# Reading the interface between a minibinder and a GNAT acetyltransferase

A tryptophan, with its broad double ring, sits in a loop of our target, beside a helix carrying leucine, methionine and threonine side chains. The target is a GNAT acetyltransferase from Clostridium fungisolvens, possibly just one domain of it, and the binder is a helical miniprotein of 72 residues. All structures and outcomes here are model predictions, and experiments might show something different.

Target sequence: MSTDFYIMMDEDLFIKYATEIDESCFNLWGTSENFIRNGFGFCILKDNEFVSVCNTYYVKDGSAEIDIITLNNFRNQGFALMTCTVFTKYCMKHNINPIWDCDNGNKESKNLAKKIGLQSLRQTYLL

Starting binder: MEELLKMAKELVEGVWNGISLEEYTKKYSEFRKDKDKELDKLEKEGKYDEAEELASLVDQTFKDKLKELRNN

The two are predicted to dock like this:
């Protein structure tokens, strides 16, 4: 209900995500056009704000590394599982091999949050 | 612990096998209730390492099951 739908990342959503959530996406993809051409992702929005995003981290030789974020206010409500599931089903339908890297998906900011508060850190897990 | 991991695997299997959104949401709610109950208990007892280990293991079980289904 509050998350009326999930949608495939388009160029505008990628730019919004890279600007507001994870600027490393600009370094990784160079341009939004490159992401649209060579990558993909899915997101859930509520009131034009990101709830959960599951994007390719990189794509190489038919494999795609998964990168998942669920915003603090929406953690532990099943959103990460939903976006990850949609992403994975898309991979299967398109003969793309998703690669899960639990260490590369966590950045220095998450390690800092862990140091600040243990309760906060548990809310960064997918399930 | 064993029951919680089984529920996590069933969630993944359900989604992979085309479980309805309505049924998925119901099953996730039950799973989440059980997971949060265990985490809250451990945290209130000051067992923070055990709570983190539980959360990590559940998360890894989900990921492992997806990998298994994808590769078979």
């Amino acid at each position: 209900m509050s998350t009326d739908f999930y949608i495939m990342m388009d160029e505008d959503l990628f730019i919004k995500y890279a600007t507001e959530i994870d600027e490393s996406c600009f370094n990784l993809w160079g341009t939004s056009e490159n992401f649209i051409r060579n990558g993909f992702g899915f997101c859930i929005l509520k009131d034009n704000e990101f709830v959960s995003v599951c994007n390719t981290y990189y794509v190489k030789d038919g494999s795609a590394e998964i990168d998942i974020i669920t915003l603090n206010n929406f953690r532990n409500q099943g959103f990460a599982l939903m976006t990850c599931t949609v992403f994975t089903k898309y991979c299967m339908k398109h003969n793309i091999n998703p690669i899960w890297d639990c260490d590369n998906g966590n950045k220095e900011s998450k390690n800092l949050a862990k140091k600040i508060g243990l309760q906060s850190l548990r809310q960064t897990y997918l399930l | 612990m064993e029951e919680l991991l089984k529920m996590a695997k069933e969630l993944v299997e359900g989604v992979w096998n085309g479980i309805s959104l309505e049924e998925y949401t119901k099953k996730y709610s039950e799973f989440r209730k059980d997971k949060d109950k265990e985490l809250d208990k451990l945290e209130k007892e000051g067992k923070y390492d055990e709570a983190e280990e539980l959360a990590s293991l559940v998360d890894q079980t989900f990921k492992d099951k997806l990998k298994e289904l994808r590769n078979n």

Every substitution is in the binder. Each mutant is made from the running best and compared with it, beginning with the starting binder.

## 1. p.Trp16Phe and p.Arg32His

Binder Trp16, in helix 1, rests on target Thr88 and Met92, while Arg32, in helix 2, touches target Asn76. Evaluate p.Trp16Phe with p.Arg32His: is the predicted binder better, worse or equivalent?

Result: Equivalent, so the starting binder stays.

Phe16 meets target Lys89 and Met92, with a backbone hydrogen bond to Lys89, and His32 still touches Asn76. Binder Glu52 gains a hydrogen bond to target Tyr125. Both replacements seem to do much the same job as the originals.

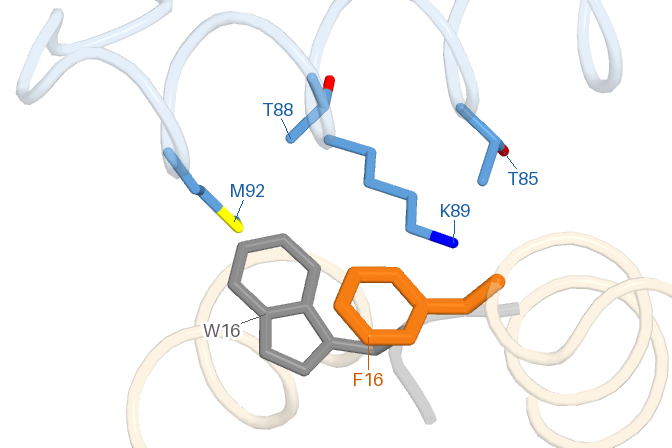
Close-up of p.Trp16Phe near target Thr88, Lys89 and Met92, with the old side chain gray, the new one orange and target residues blue. These views use one predicted model apiece and draw its polar contacts as dashes; the description keeps to bonds found in a majority of the models.

## 2. p.Tyr48Ile

Binder Tyr48, in helix 3, has no lasting contact with the target. True or false: p.Tyr48Ile is predicted to favor binding.

Result: True. This mutant becomes the running best.

The pose shifts, and Ile48 meets target Leu118, as does binder Glu43. Target Arg122 gains a salt bridge with binder Asp40 and, through its backbone, a hydrogen bond with binder Arg32. The benefit may come from this repositioning as much as from the hydrophobic contact itself.

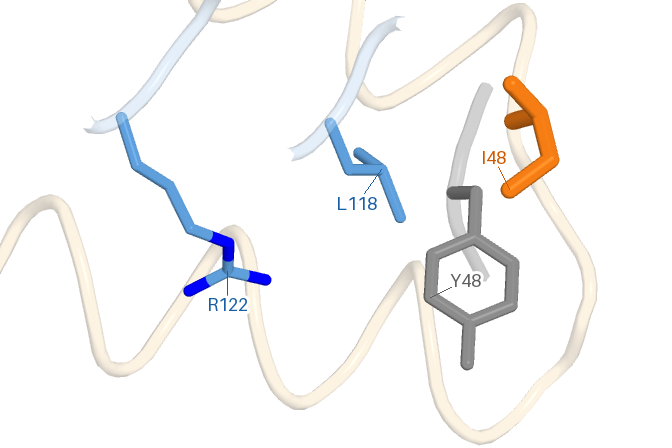
Close-up of p.Tyr48Ile with target Leu118 and Arg122.

## 3. p.Leu21Pro and p.Tyr28Leu

In binder helix 2, Leu21 touches target Phe5 and Met82, and Tyr28 lies along the target loop Asn76–Gly78. Would p.Leu21Pro with p.Tyr28Leu make predicted binding worse or better?

Result: Worse. We keep neither.

The mutant has no reliable placement on the target. Proline can disturb a helix and leucine lacks tyrosine's flat ring, so either could be responsible.

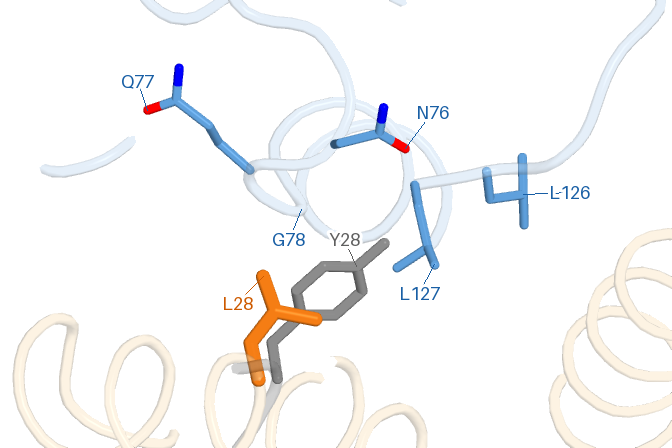
Close-up of p.Tyr28Leu with target Asn76, Gln77 and Gly78.

## 4. p.Tyr24Lys

Binder Tyr24, in helix 2, lies against target Gly78 and Met82 and hydrogen-bonds to the Gly78 backbone. How would p.Tyr24Lys change the modelled engagement?

Result: It weakens engagement greatly and is dropped.

No dependable pose emerges. Glycine leaves the backbone accessible, which probably suits a rigid ring tipped with a hydroxyl. Flexible, charged lysine is a poor match for that shape and for the neighboring methionine.

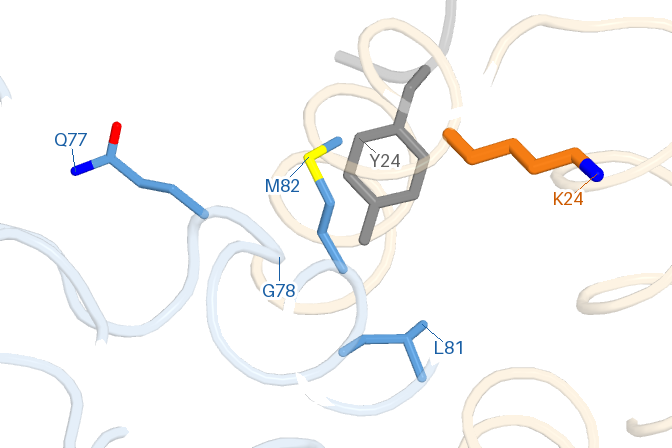
Close-up of p.Tyr24Lys, overlaid on the earlier pose, with target Gly78, Leu81 and Met82.

## 5. p.Tyr28Gln

Binder Tyr28 covers target Asn76, Gln77 and Gly78. Is p.Tyr28Gln expected to give a better, worse or equivalent binder?

Result: Worse. Tyrosine stays.

Gln28 reaches Gln77 and Gly78 but not Asn76. Binder Arg32 loses its hydrogen bonds to target Asn76 and Arg122, although binder Lys35 and Asp59 form new ones to the target backbone. A slim amide apparently supports this loop less well than a ring.

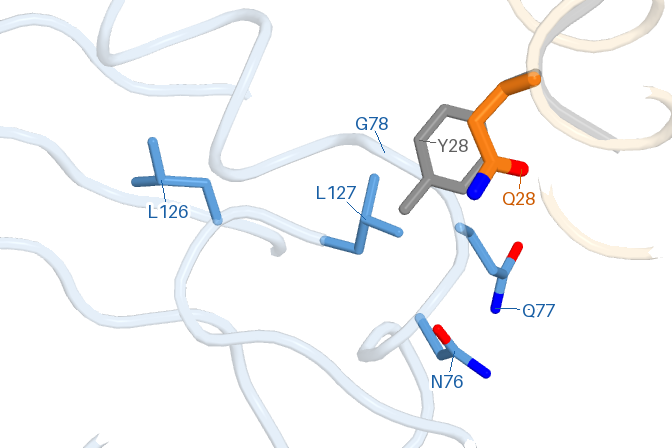
Close-up of p.Tyr28Gln with target Asn76, Gln77 and Gly78.

## 6. p.Leu21Ala and p.Leu66Ala

Binder Leu21 touches target Phe5 and Met82, while Leu66, in helix 3, nestles against target Thr85, Thr88 and Trp100. True or false: p.Leu21Ala with p.Leu66Ala would favor binding in the model.

Result: False; the pair disfavors binding and is discarded.

The binder's position becomes uncertain. Trimming both leucines to methyl groups probably removes useful hydrophobic bulk, but we cannot apportion the loss.

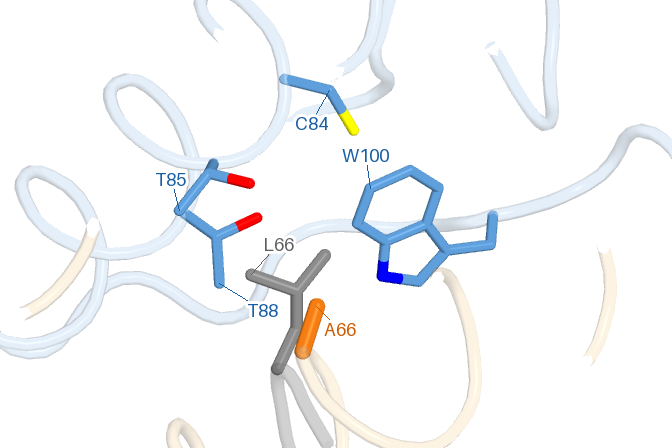
Close-up of p.Leu66Ala with target Thr85, Thr88 and Trp100.

## 7. p.Arg32Glu

Binder Arg32 hydrogen-bonds to target Asn76 and to the backbone of target Arg122. Suppose we reverse its charge with p.Arg32Glu: is predicted binding worse or better?

Result: Neither. The running best stands.

Glu32 only grazes Asn76. Binder Leu21 gains target Phe79, while binder Tyr28 loses Asn76 and Ala55 loses target Leu121. Arginine's hydrogen bonds seem to offer little net benefit, perhaps because water competes for them.

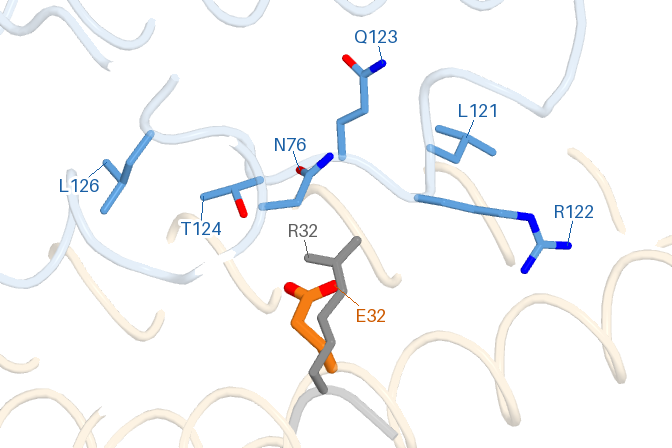
Close-up of p.Arg32Glu with target Asn76 and Arg122.

## 8. p.Arg70Met

Binder Arg70, in helix 3, touches target Thr88 and Pro98 and hydrogen-bonds to target Asn97. What does p.Arg70Met do to computed engagement?

Result: It strengthens engagement, and we carry Met70 forward.

Methionine gives up the hydrogen bond, keeps Thr88 and Pro98, and adds target Cys91 and Met92. This largely nonpolar patch probably prefers a flexible, uncharged chain to a charged group that is costly to strip of water.

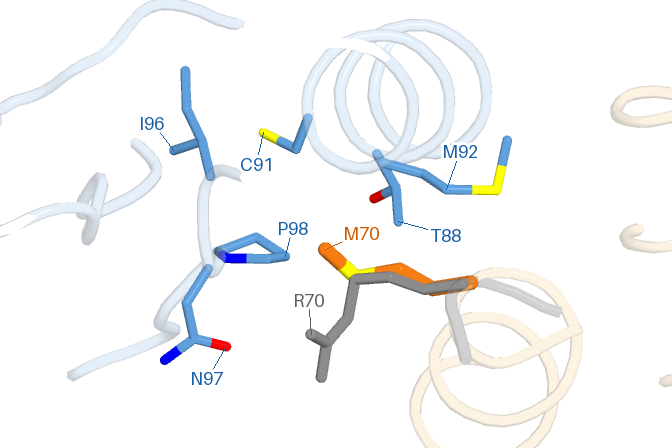
Close-up of p.Arg70Met with target Thr88, Cys91, Met92, Asn97 and Pro98.

## 9. p.Val12Pro

Binder Val12, in helix 1, sits against target Leu81. Evaluate p.Val12Pro: better, worse or equivalent in predicted binding?

Result: Far worse. Valine stays.

The model cannot place this mutant with confidence. Proline lacks the backbone NH that a helix needs, so it may distort the segment presenting binder Val15 and Trp16.

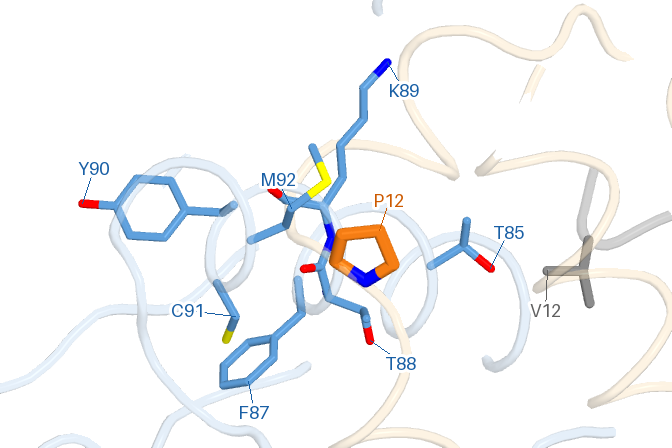
Close-up of p.Val12Pro, overlaid on the earlier pose, with target Thr85, Thr88, Lys89 and Met92.

## 10. p.Phe62Leu

Binder Phe62, in helix 3, touches target Leu81 and Leu127. True or false: p.Phe62Leu is expected to favor binding.

Result: False; binding is essentially unaffected, and Phe62 remains.

Leu62 keeps both partners and adds target Leu126. This leucine cluster appears content with a hydrophobic side chain, aromatic or not.

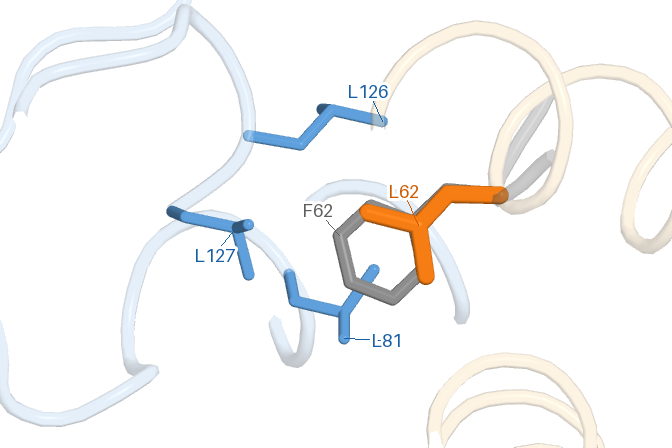
Close-up of p.Phe62Leu with target Leu81, Leu126 and Leu127.

## 11. p.Leu11Glu

Binder Leu11, in helix 1, just brushes target Leu81. Would p.Leu11Glu make the binder worse or better in the model?

Result: Far worse. We keep leucine.

No trustworthy pose remains, and so faint a contact hardly explains that. Leu11 may support the binder's own hydrophobic core, where a charge would be disruptive.

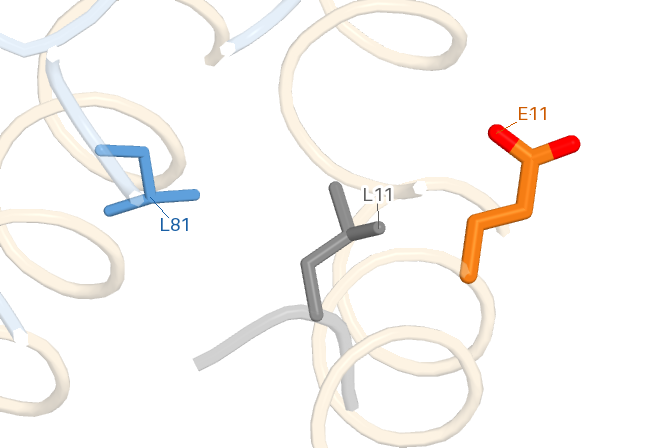
Close-up of p.Leu11Glu, overlaid on the earlier pose, with target Leu81.

## 12. p.Glu52Met

Binder Glu52, in helix 3, forms a salt bridge with target Lys114. How would p.Glu52Met change predicted engagement?

Result: It leaves engagement about the same and is not adopted.

Met52 leans on Lys114 and target Leu121. Nonpolar contact plausibly makes up for the lost ion pair.

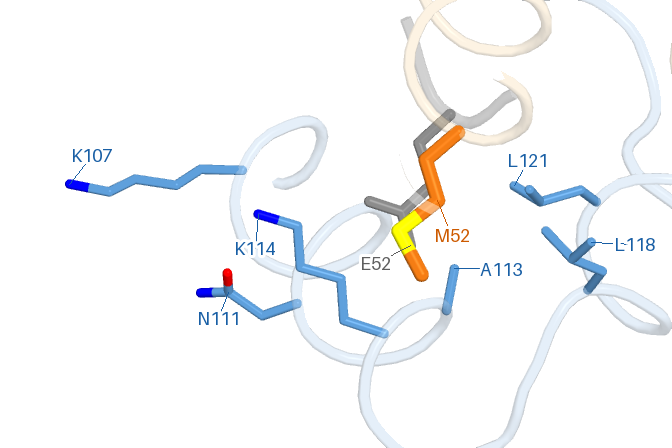
Close-up of p.Glu52Met with target Lys114 and Leu121.

## 13. p.Ile48Trp

In the running best, binder Ile48 only skims target Lys114. Does p.Ile48Trp give a better, worse or equivalent predicted binder?

Result: Equivalent. Ile48 stays.

Trp48 lies on target Gly117 and Leu118, and binder Tyr24 picks up target Leu81. The larger ring finds room, yet extra contact here seems to add little.

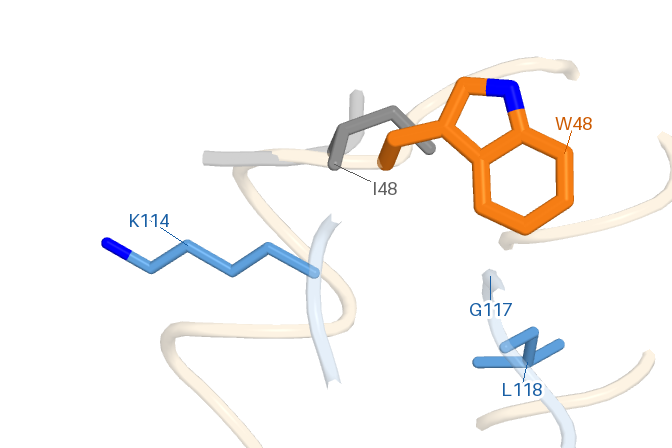
Close-up of p.Ile48Trp with target Lys114, Gly117 and Leu118.

## 14. p.Val12Ile and p.Glu22Pro

Binder Val12 touches target Leu81, while Glu22, in helix 2, has no persistent partner on the target. True or false: p.Val12Ile with p.Glu22Pro is predicted to favor binding.

Result: False; it disfavors binding. Both are dropped.

The binder takes a different pose, in which neither new residue holds a contact. Isoleucine might crowd its neighbors, or proline might alter helix 2; this mutant cannot tell us which.

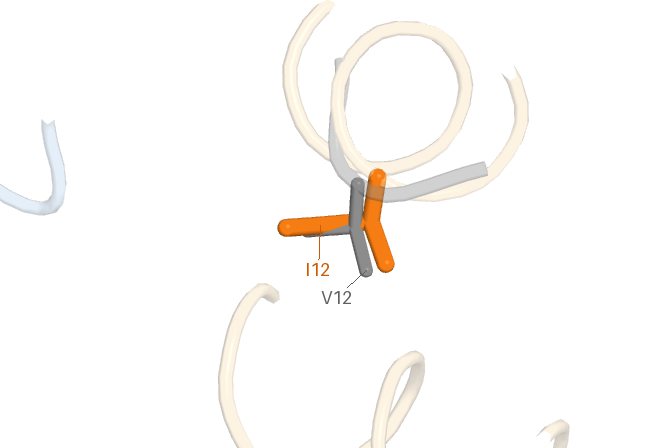
Close-up of p.Val12Ile, with the old binder overlaid on the new pose.

## 15. p.Leu21Met and p.Lys63Val

Binder Leu21 now touches target Met82, and Lys63, in helix 3, lies against target Trp100. Hypothetically, would p.Leu21Met with p.Lys63Val worsen or improve modelled binding?

Result: Neither. The running best is unchanged.

Met21 moves to target Phe5, while Val63 meets Trp100 and target Cys102. Binder Lys35 also gains a hydrogen bond to the backbone of target Leu127. Both positions still offer nonpolar surface, which may be enough, though opposing effects could cancel.

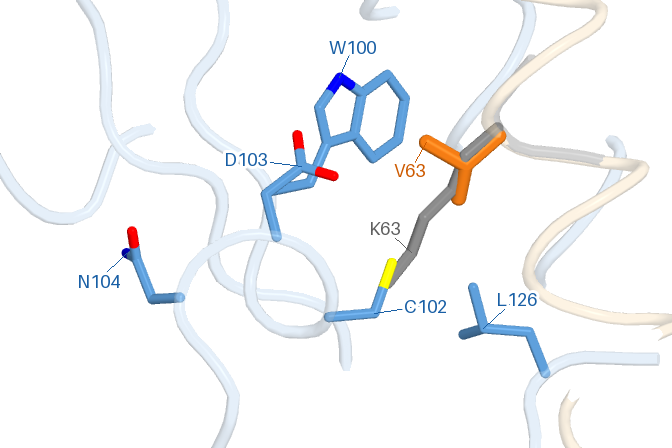
Close-up of p.Lys63Val with target Trp100 and Cys102.

## 16. p.Tyr28Ser and p.Ala51Glu

Binder Tyr28 spans target Asn76–Gly78, and Ala51, in helix 3, lightly touches target Leu121. How would p.Tyr28Ser with p.Ala51Glu affect computed engagement?

Result: It weakens engagement. Neither is kept.

Ser28 scarcely reaches target Gln77, and Glu51 finds no regular partner. Losing the ring is a plausible cause, but the pair alone cannot establish that.

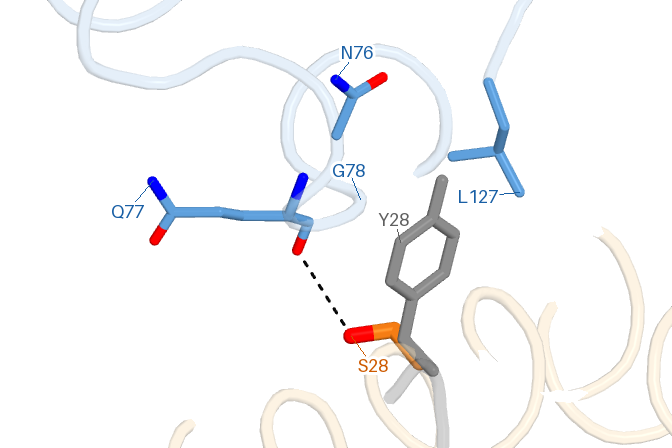
Close-up of p.Tyr28Ser with target Asn76, Gln77 and Gly78.

## 17. p.Tyr28Ser

We begin again with binder Tyr28 against target Asn76–Gly78. Evaluate p.Tyr28Ser by itself: is the predicted binder better, worse or equivalent?

Result: Worse. Tyr28 stays.

Serine again makes only glancing contact with Gln77. Binder Arg32 shifts its hydrogen bond to the Asn76 backbone, and binder Lys35 and Asp59 bond to the backbones of target Arg122 and Tyr125. These apparently cannot replace the ring, and this substitution needs no help from Glu51 to do harm.

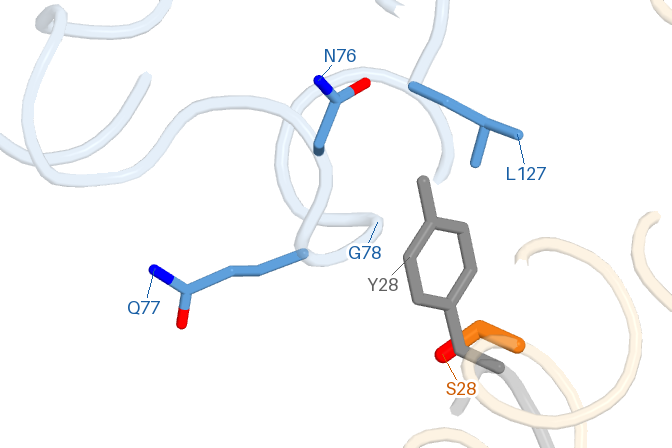
Close-up of p.Tyr28Ser alone with target Asn76, Gln77 and Gly78.

## 18. p.Arg32Asn and p.Ile48Tyr

Binder Arg32 hydrogen-bonds to target Asn76 and the backbone of target Arg122, while Ile48 skims target Lys114. True or false: p.Arg32Asn with p.Ile48Tyr, which restores the original tyrosine, would favor predicted binding.

Result: True, by a large margin. Both are carried forward.

Asn32 hydrogen-bonds to the Asn76 backbone, and Tyr48 has no lasting target contact. Binder Glu52 gains a hydrogen bond to target Tyr125, while binder Tyr28 leaves Asn76. A short amide may fit this loop well, but the contacts do not explain so large a gain, and neither substitution can be credited alone.

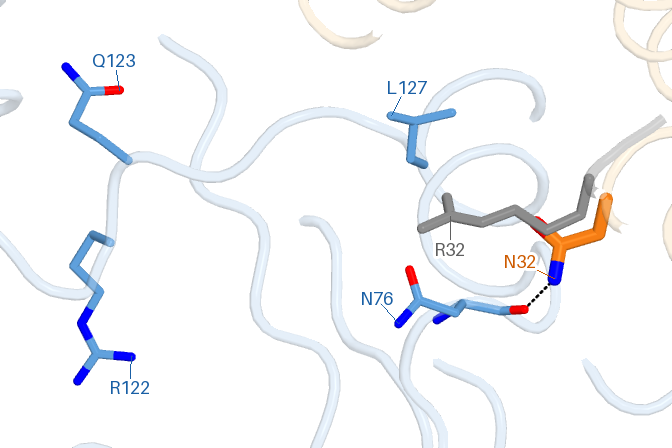
Close-up of p.Arg32Asn with target Asn76 and Arg122.

## The resulting design

Mutant 18 is the overall best, with a confidently modelled interface and far better predicted binding than the start. Since position 48 has reverted, it differs only by p.Arg32Asn and p.Arg70Met.

Final binder: MEELLKMAKELVEGVWNGISLEEYTKKYSEFNKDKDKELDKLEKEGKYDEAEELASLVDQTFKDKLKELMNN

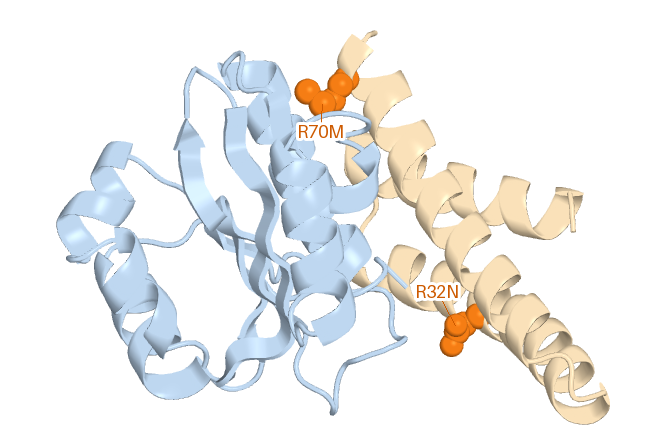
The whole final complex, with the target pale blue, the binder pale orange and side chains that differ from the start as orange spheres.

## What does this target want?

The predictions favor hydrophobic coverage of the target helix from Leu81 to Met92, supplied by binder Val12, Val15, Trp16, Leu21, Phe62, Leu66 and Met70. Methionine is preferred to arginine at 70, beside target Met92 and Pro98, while phenylalanine and leucine serve equally at 62.

At the target's Asn76–Gly78 loop, they favor tyrosines at binder positions 24 and 28. Position 32 accepts varied polar side chains, with asparagine in the best design, alongside Tyr48. The preference at 48 may depend on the rest of the binder.

Binder Lys63 and Leu66 cover target Trp100. Binder Phe31, Val58 and Phe62 gather around target Leu127, while binder Glu52 and Asp59 hydrogen-bond to target Tyr125 and the Leu126 backbone. Several of these binder positions go untested.

The predictions argue against a negative charge at binder position 11, proline at 12, lysine at 24, and glutamine or serine at 28. Prolines at 21 or 22 and alanines at 21 and 66 are also suspect, though each appears only in a double mutant.